Substitutions in a nanobody against yeast mitochondrial acyl carrier protein

The target is mitochondrial acyl carrier protein from Saccharomyces cerevisiae: SANLSKDQVSQRVIDVIKAFDKNSPNIANKQISSDTQFHKDLGLDSLDTVELLVAIEEEFDIEIPDKVADELRSVGETVDYIASNPDAN

The starting nanobody, numbered sequentially along its chain: QLQLQESGPGLVKPSETLSLTCTVSGGSVSSSRYLWSWIRQPPGKGLEWIGHIDHSGSTNYNPSLKNRVTISVDTSKNQFSLKLSSVTAADTAVYYCARGVLYTGRILSRGQGTLVTVSS

Modelled complex:
Amino acid sequence: SANLSKDQVSQRVIDVIKAFDKNSPNIANKQISSDTQFHKDLGLDSLDTVELLVAIEEEFDIEIPDKVADELRSVGETVDYIASNPDAN
Amino acid sequence: QLQLQESGPGLVKPSETLSLTCTVSGGSVSSSRYLWSWIRQPPGKGLEWIGHIDHSGSTNYNPSLKNRVTISVDTSKNQFSLKLSSVTAADTAVYYCARGVLYTGRILSRGQGTLVTVSS
């Protein structure tokens, strides 16, 4: 959004991912970057991805359209969408 | 910003049908990640789940109410609705519409609530 910097969005997305996966040692020990992919690098299945996207939507007080959500496969893509969304807080 | 607003009559006569509509803004009733739920709170009591509907129109109802409940969605108006038939004074409550997580049903957001009184 016009009110949120990309760095702020990136840090908040990473924090949500780490909190979401507190019970999984695979994510707790990994460095998360814009290239990190939810399925390939973090091992999230489709149920996990829905729950993660819901957590992200709660964090930023937005709803990601299904068509966009289906195309968000990485941390960077997610950060870019949120940073460009004028409704994100 | 998601907003949920209940609307409908505040007074319903016994044996008639209670009918409420929830208007959704800042979100879509068509979203595949959410359930659209009705809950109520009778005076002095805890919250009671009535039922929910998903984006495909699939419903699930509280077994204690299921014979009297219909929940529906109108995607063209971005609304979902509750009909509760054959009401009695026991159905007097504050009724809330809410958004929950698809797989768990956990309530994330709810409206302000609307009081419905069942009285002669």

All structures and binding effects described here are computed, and none has been measured.

1. S31R and Y34R put two arginines into CDR1 of the starting binder, which has no reliable docked position from which to read contacts. What this variant does to predicted binding is improve it greatly. Arg31 forms a salt bridge with target Asp61 and rests against Glu63, while Arg34 lies on target Val54 and pairs with Glu57 and Glu58. Positive charge probably suits this acidic surface, though the two effects are not separated here. This becomes the baseline.

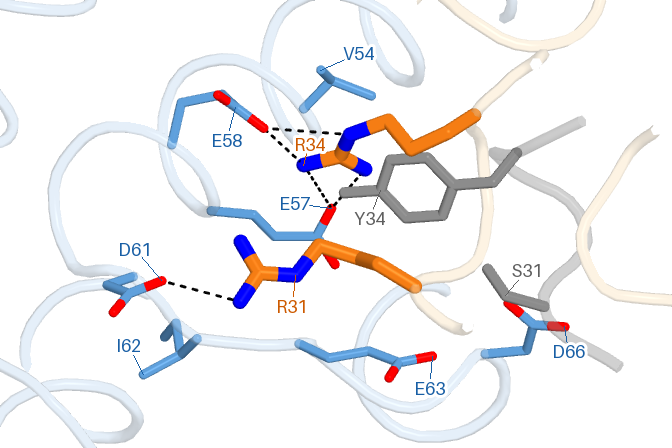
S31R and Y34R near target Val54, Glu57, Glu58, Asp61 and Glu63, with old side chains gray, new ones orange and target residues blue. Each close-up shows one of several predicted models, with close polar atoms joined by dashes; some don't hold up in repeat predictions, and the text doesn't count them.

2. The binder's CDR3 is altered by Y103L and T104Y, where Tyr103 sits against target Leu47 and Val50, and Thr104 hydrogen-bonds to Glu51. Its modelled grip is thereby loosened sharply. Neither new residue keeps a steady contact, and the binder shifts, picking up target Glu58 through Leu2 and Ile62 through Arg31 while its Leu108 leaves Val54. The loop seems to lose its fit against the helix, and the baseline stands.

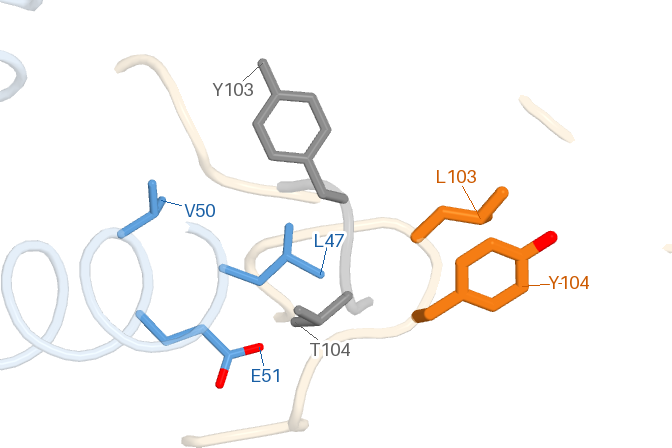
Y103L and T104Y beside target Leu47, Val50 and Glu51.

3. R33N and R34Y replace adjacent CDR1 arginines. Arg33 pairs with target Glu57 and Asp66 and hydrogen-bonds to the Ile64 backbone, while Arg34 engages Val54, Glu57 and Glu58. I'd call the pair a heavy loser for predicted binding. No dependable docking remains, plausibly because neutral side chains cannot replace the salt bridges.

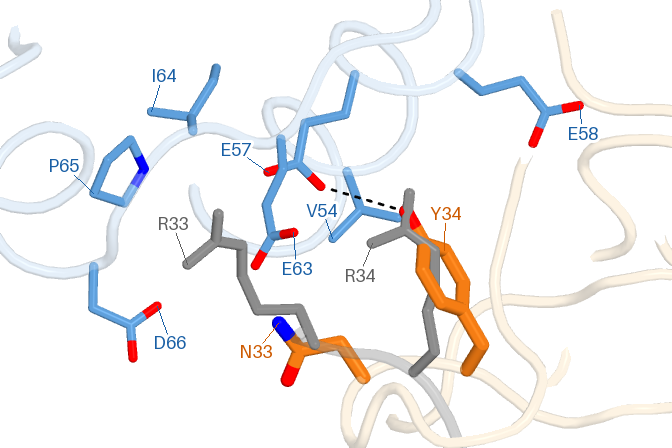
R33N and R34Y with target Val54, Glu57, Glu58, Ile64 and Asp66.

4. Y103V changes only the CDR3 tyrosine lying against target Leu47 and Val50. It renders the binder far less potent at binding in the model. Valine still touches both residues, so the contacts alone don't explain the drop. Perhaps a broad ring covers this hydrophobic patch better than a short, branched side chain.

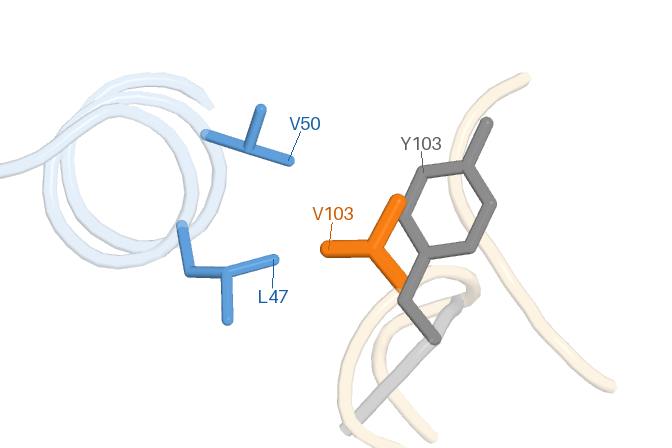
Y103V next to target Leu47 and Val50.

5. S30V and L35I alter two CDR1 residues that have no consistent contact with the target. Together they seem to enhance predicted affinity. Val30 only grazes target Glu63, Ile35 makes no steady contact, and binder Tyr103 eases away from target Val50. None of that accounts for the gain, although the two beta-branched residues might help shape the loop. Both join the baseline.

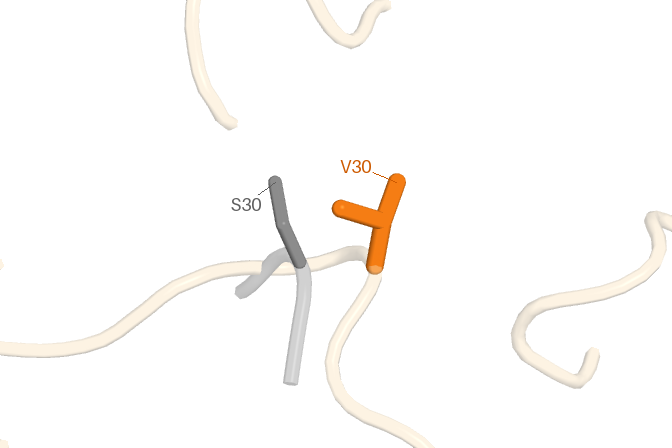
S30V, with no target residue close enough to be drawn.

6. Y103P and L108I change CDR3, where Tyr103 now just brushes target Leu47 and Val50, and Leu108 leans on Val54. If they are introduced, binding is expected to weaken severely. The binder no longer settles into a credible position. Proline removes the ring and restricts the backbone, which may distort the loop, but isoleucine's different branching could also contribute.

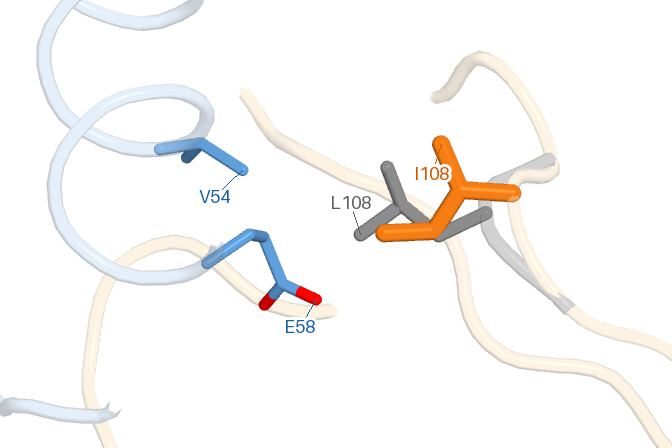
L108I near target Val54 and Glu58, with the variant laid onto the baseline's pose.

7. R33K swaps one positive CDR1 residue for another. In this baseline, Arg33 lies along target Val50 and Leu53 as well as bonding to Glu57, Asp66 and the Ile64 backbone. What the variant does to computed binding is reduce it greatly. Lys33 keeps the Asp66 salt bridge and touches Val54, but loses the other contacts. Charge alone is apparently insufficient: arginine's flat guanidinium group can span several acceptors in a way that lysine's single amine cannot.

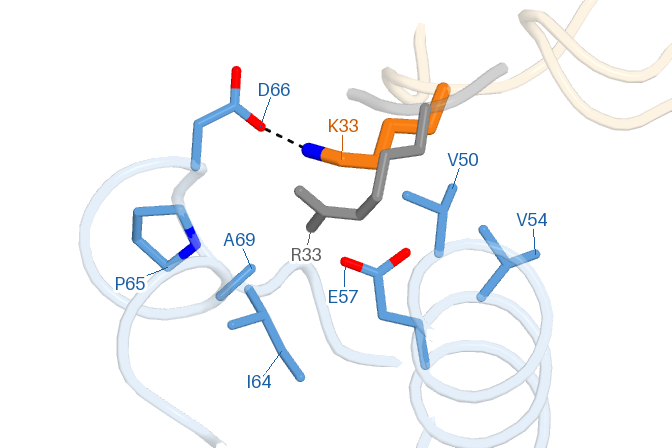
R33K among target Val50, Val54, Glu57, Ile64 and Asp66.

8. The binder is altered by R31M, at the CDR1 residue that pairs with target Asp61 and rests on Glu63. Its predicted grip is thereby tightened. Met31 stays against Glu63 without the salt bridge, and binder Tyr103 regains its packing with target Val50. A long side chain may matter more than charge here, since an exposed salt bridge often barely repays the cost of shedding water. Met31 enters the baseline.

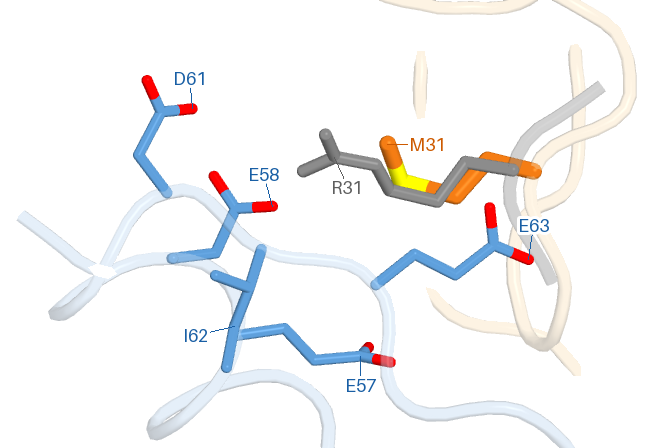
R31M beside target Asp61, Ile62 and Glu63.

9. R34H replaces the CDR1 arginine that covers target Val54 and bridges to Glu57 and Glu58. I'd call it a major loser for modelled binding. The variant has no convincing bound arrangement. Histidine is shorter and mostly uncharged at neutral pH, so it probably cannot hold both glutamates. Because this is a single substitution, it points to Arg34 as important in its own right.

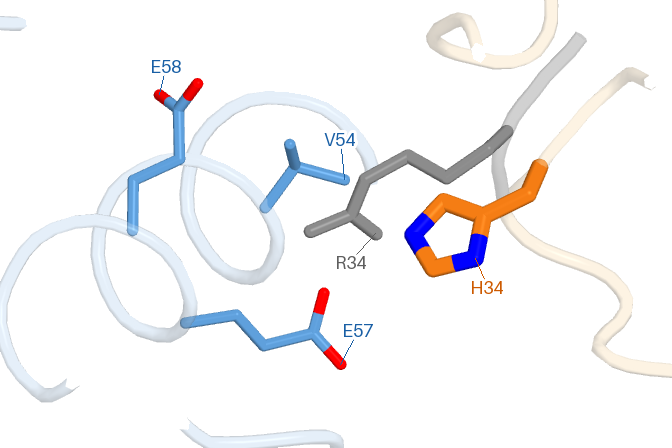
R34H with target Val54, Glu57 and Glu58.

10. M31R and Y103V act on binder Met31, which touches target Glu63, and Tyr103, which touches Leu47 and Val50. They render the binder much less potent in predicted binding. Arg31 recovers the Asp61 salt bridge, Val103 keeps both hydrophobic partners, and binder Arg33 moves from target Val50 to Val54. The contacts say little about the loss, but variants 4 and 8 suggest that each substitution costs something.

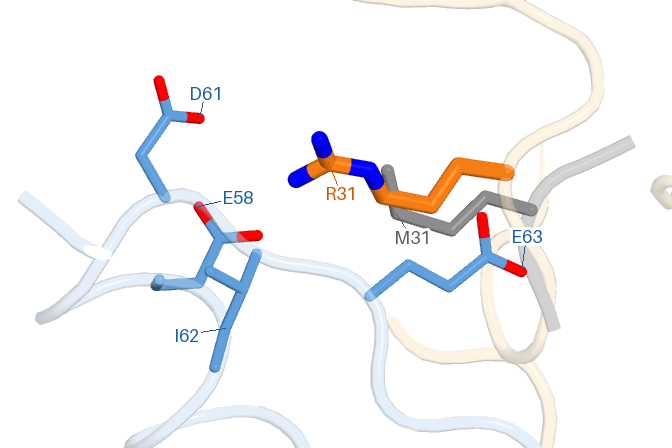
M31R near target Glu58, Asp61, Ile62 and Glu63.

11. M31S and R34Y restore two starting CDR1 residues, replacing the methionine on target Glu63 and the arginine on Val54, Glu57 and Glu58. They seem to diminish computed affinity substantially. Ser31 only skims Glu63 and Asp66, while Tyr34 touches Val54 and hydrogen-bonds to Glu57. Among other rearrangements, binder Ser32 trades its hydrogen bonds with target Glu63 for one with Asp66, and binder Arg99 loses Glu58. Tyrosine likely supplies packing without the charge this site favors.

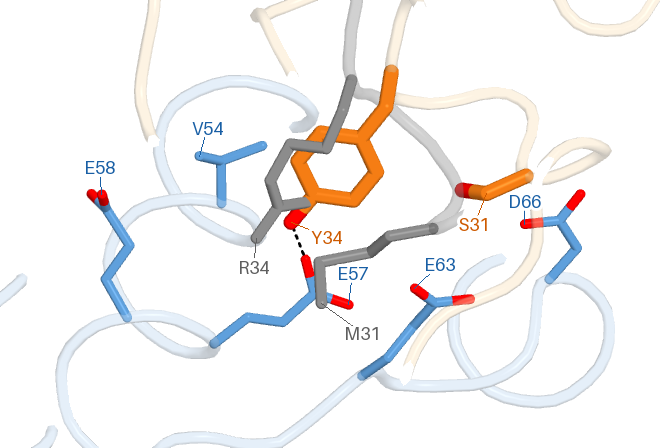
M31S and R34Y with target Val54, Glu57, Glu58, Glu63 and Asp66.

12. R99Y and R106S replace CDR3 arginines that form salt bridges with target Glu58 and Glu51, respectively. If both are introduced, binding is predicted to weaken. Tyr99 and Ser106 hydrogen-bond to those same glutamates, and binder Tyr103 loses its packing on target Val50. Neutral hydrogen bonds may partly stand in for the charge pairs, which would explain why this loss is milder than the others so far.

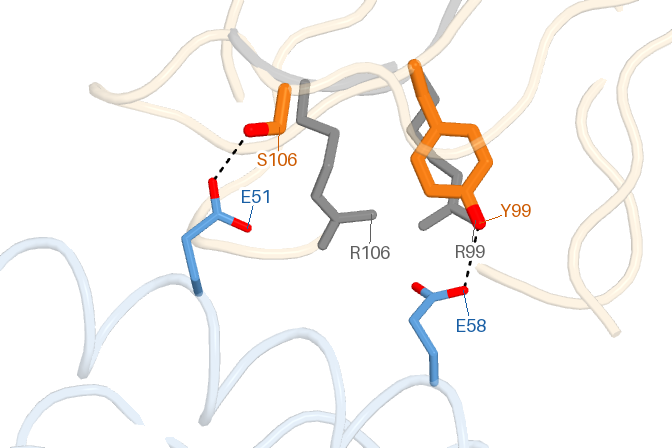
R99Y and R106S beside target Glu51 and Glu58.

13. R33S and R34N put small polar residues in place of the CDR1 arginines that together reach target Val50, Leu53, Val54, Glu57, Glu58, Ile64 and Asp66. What this does to predicted binding, relative to the baseline, is reduce it drastically. No trustworthy complex emerges. Both new residues can form hydrogen bonds, but they presumably lack the necessary reach and charge.

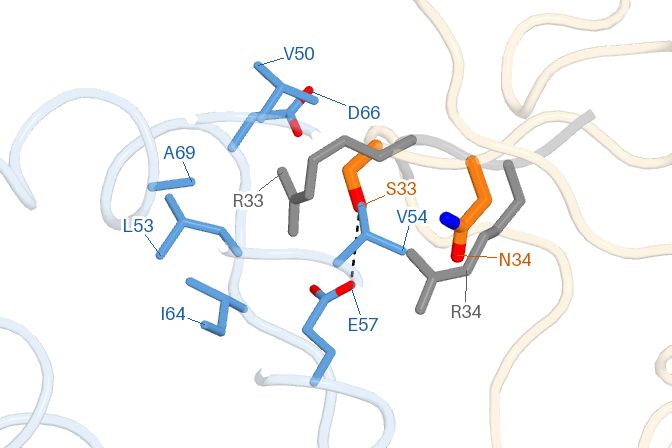
R33S and R34N among target Val50, Leu53, Val54, Glu57, Ile64 and Asp66.

14. The binder is altered by R33T and R34S, at the same two arginines facing target Glu57, Glu58 and Asp66. Its computed grip is thereby loosened a great deal. Its placement on the target is again uncertain, which supports the idea that polarity alone does not satisfy this acidic cluster.

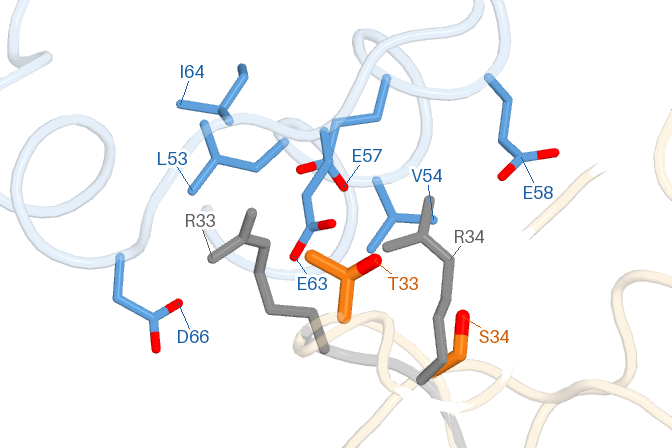
R33T and R34S near target Val54, Glu57, Glu58 and Asp66, with the variant laid onto the baseline's pose.

15. R34W and T104Y bring aromatic rings to CDR1 and CDR3, where Arg34 meets target Val54, Glu57 and Glu58, and Thr104 hydrogen-bonds to Glu51. I'd call this a big loser for expected binding. The model finds no reliable way to seat the binder. Lost charge and added bulk are both plausible causes, and T104Y is never tested alone.

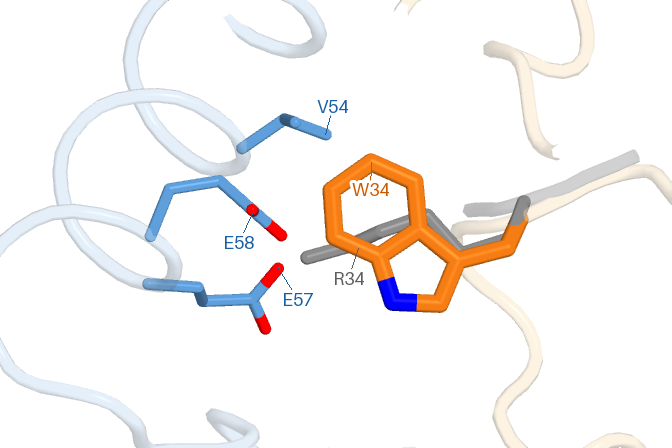
R34W near target Val54, Glu57 and Glu58, with the variant superimposed on the baseline's pose.

16. V101Y enlarges a CDR3 residue nestled against target Glu51 and Val54. It renders the binder far less potent at binding, by prediction. Tyr101 touches the same two residues, while binder Arg33 slips from target Leu53 to Val54. Such small contact changes hardly explain the loss, though the ring may crowd a space that suits valine.

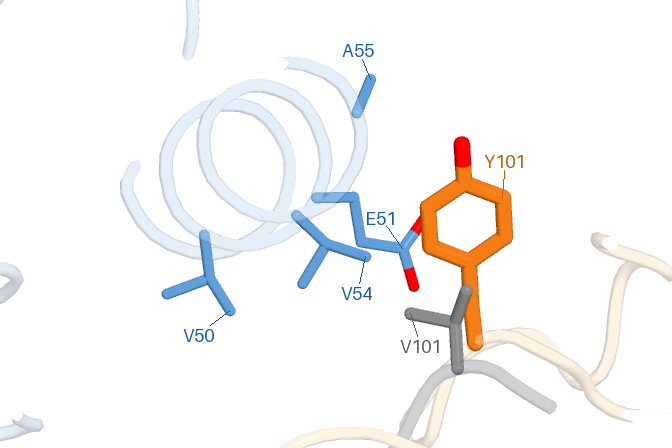
V101Y beside target Val50, Glu51, Val54 and Ala55.

The best design overall is variant 8, which carries S30V, S31M, Y34R and L35I relative to the start: QLQLQESGPGLVKPSETLSLTCTVSGGSVVMSRRIWSWIRQPPGKGLEWIGHIDHSGSTNYNPSLKNRVTISVDTSKNQFSLKLSSVTAADTAVYYCARGVLYTGRILSRGQGTLVTVSS

It is predicted to bind far better than the starting nanobody, with moderate confidence in the modelled interface.

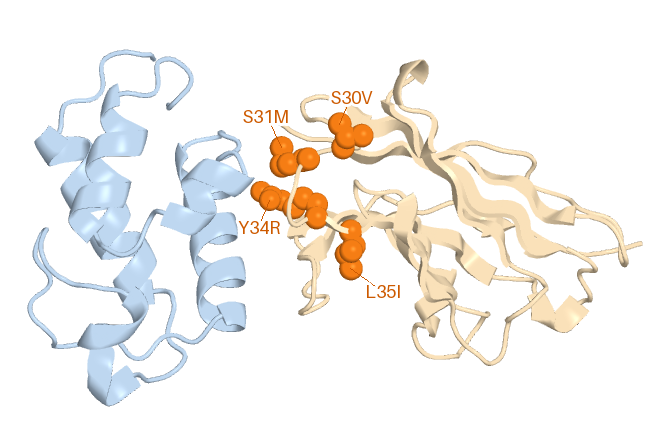
The whole final complex, with the target pale blue, the binder pale orange and side chains that differ from the start as orange spheres.

The predictions favor a binder that meets this target's acidic residues with arginine while covering the hydrophobic helix surface beside them. Binder Arg33 and Arg34 are central, pairing with target Glu57, Glu58 and Asp66 and lying across Val50, Leu53 and Val54. Nearby, binder Ser32 hydrogen-bonds to target Glu63, and position 31 does better with methionine than arginine. Val30 and Ile35 are favored as a pair, for reasons that remain unclear.

In CDR3, the predictions prefer tyrosine at 103 over target Leu47 and Val50, compact valine at 101, and the Arg99 and Arg106 pair opposite target Glu58 and Glu51. Binder Thr104 and Leu108 also make contacts, but their individual value is untested. The changes to avoid are shortening or neutralizing the arginines at 33 and 34 (even lysine falls short at 33), removing the ring at 103, and adding one at 101.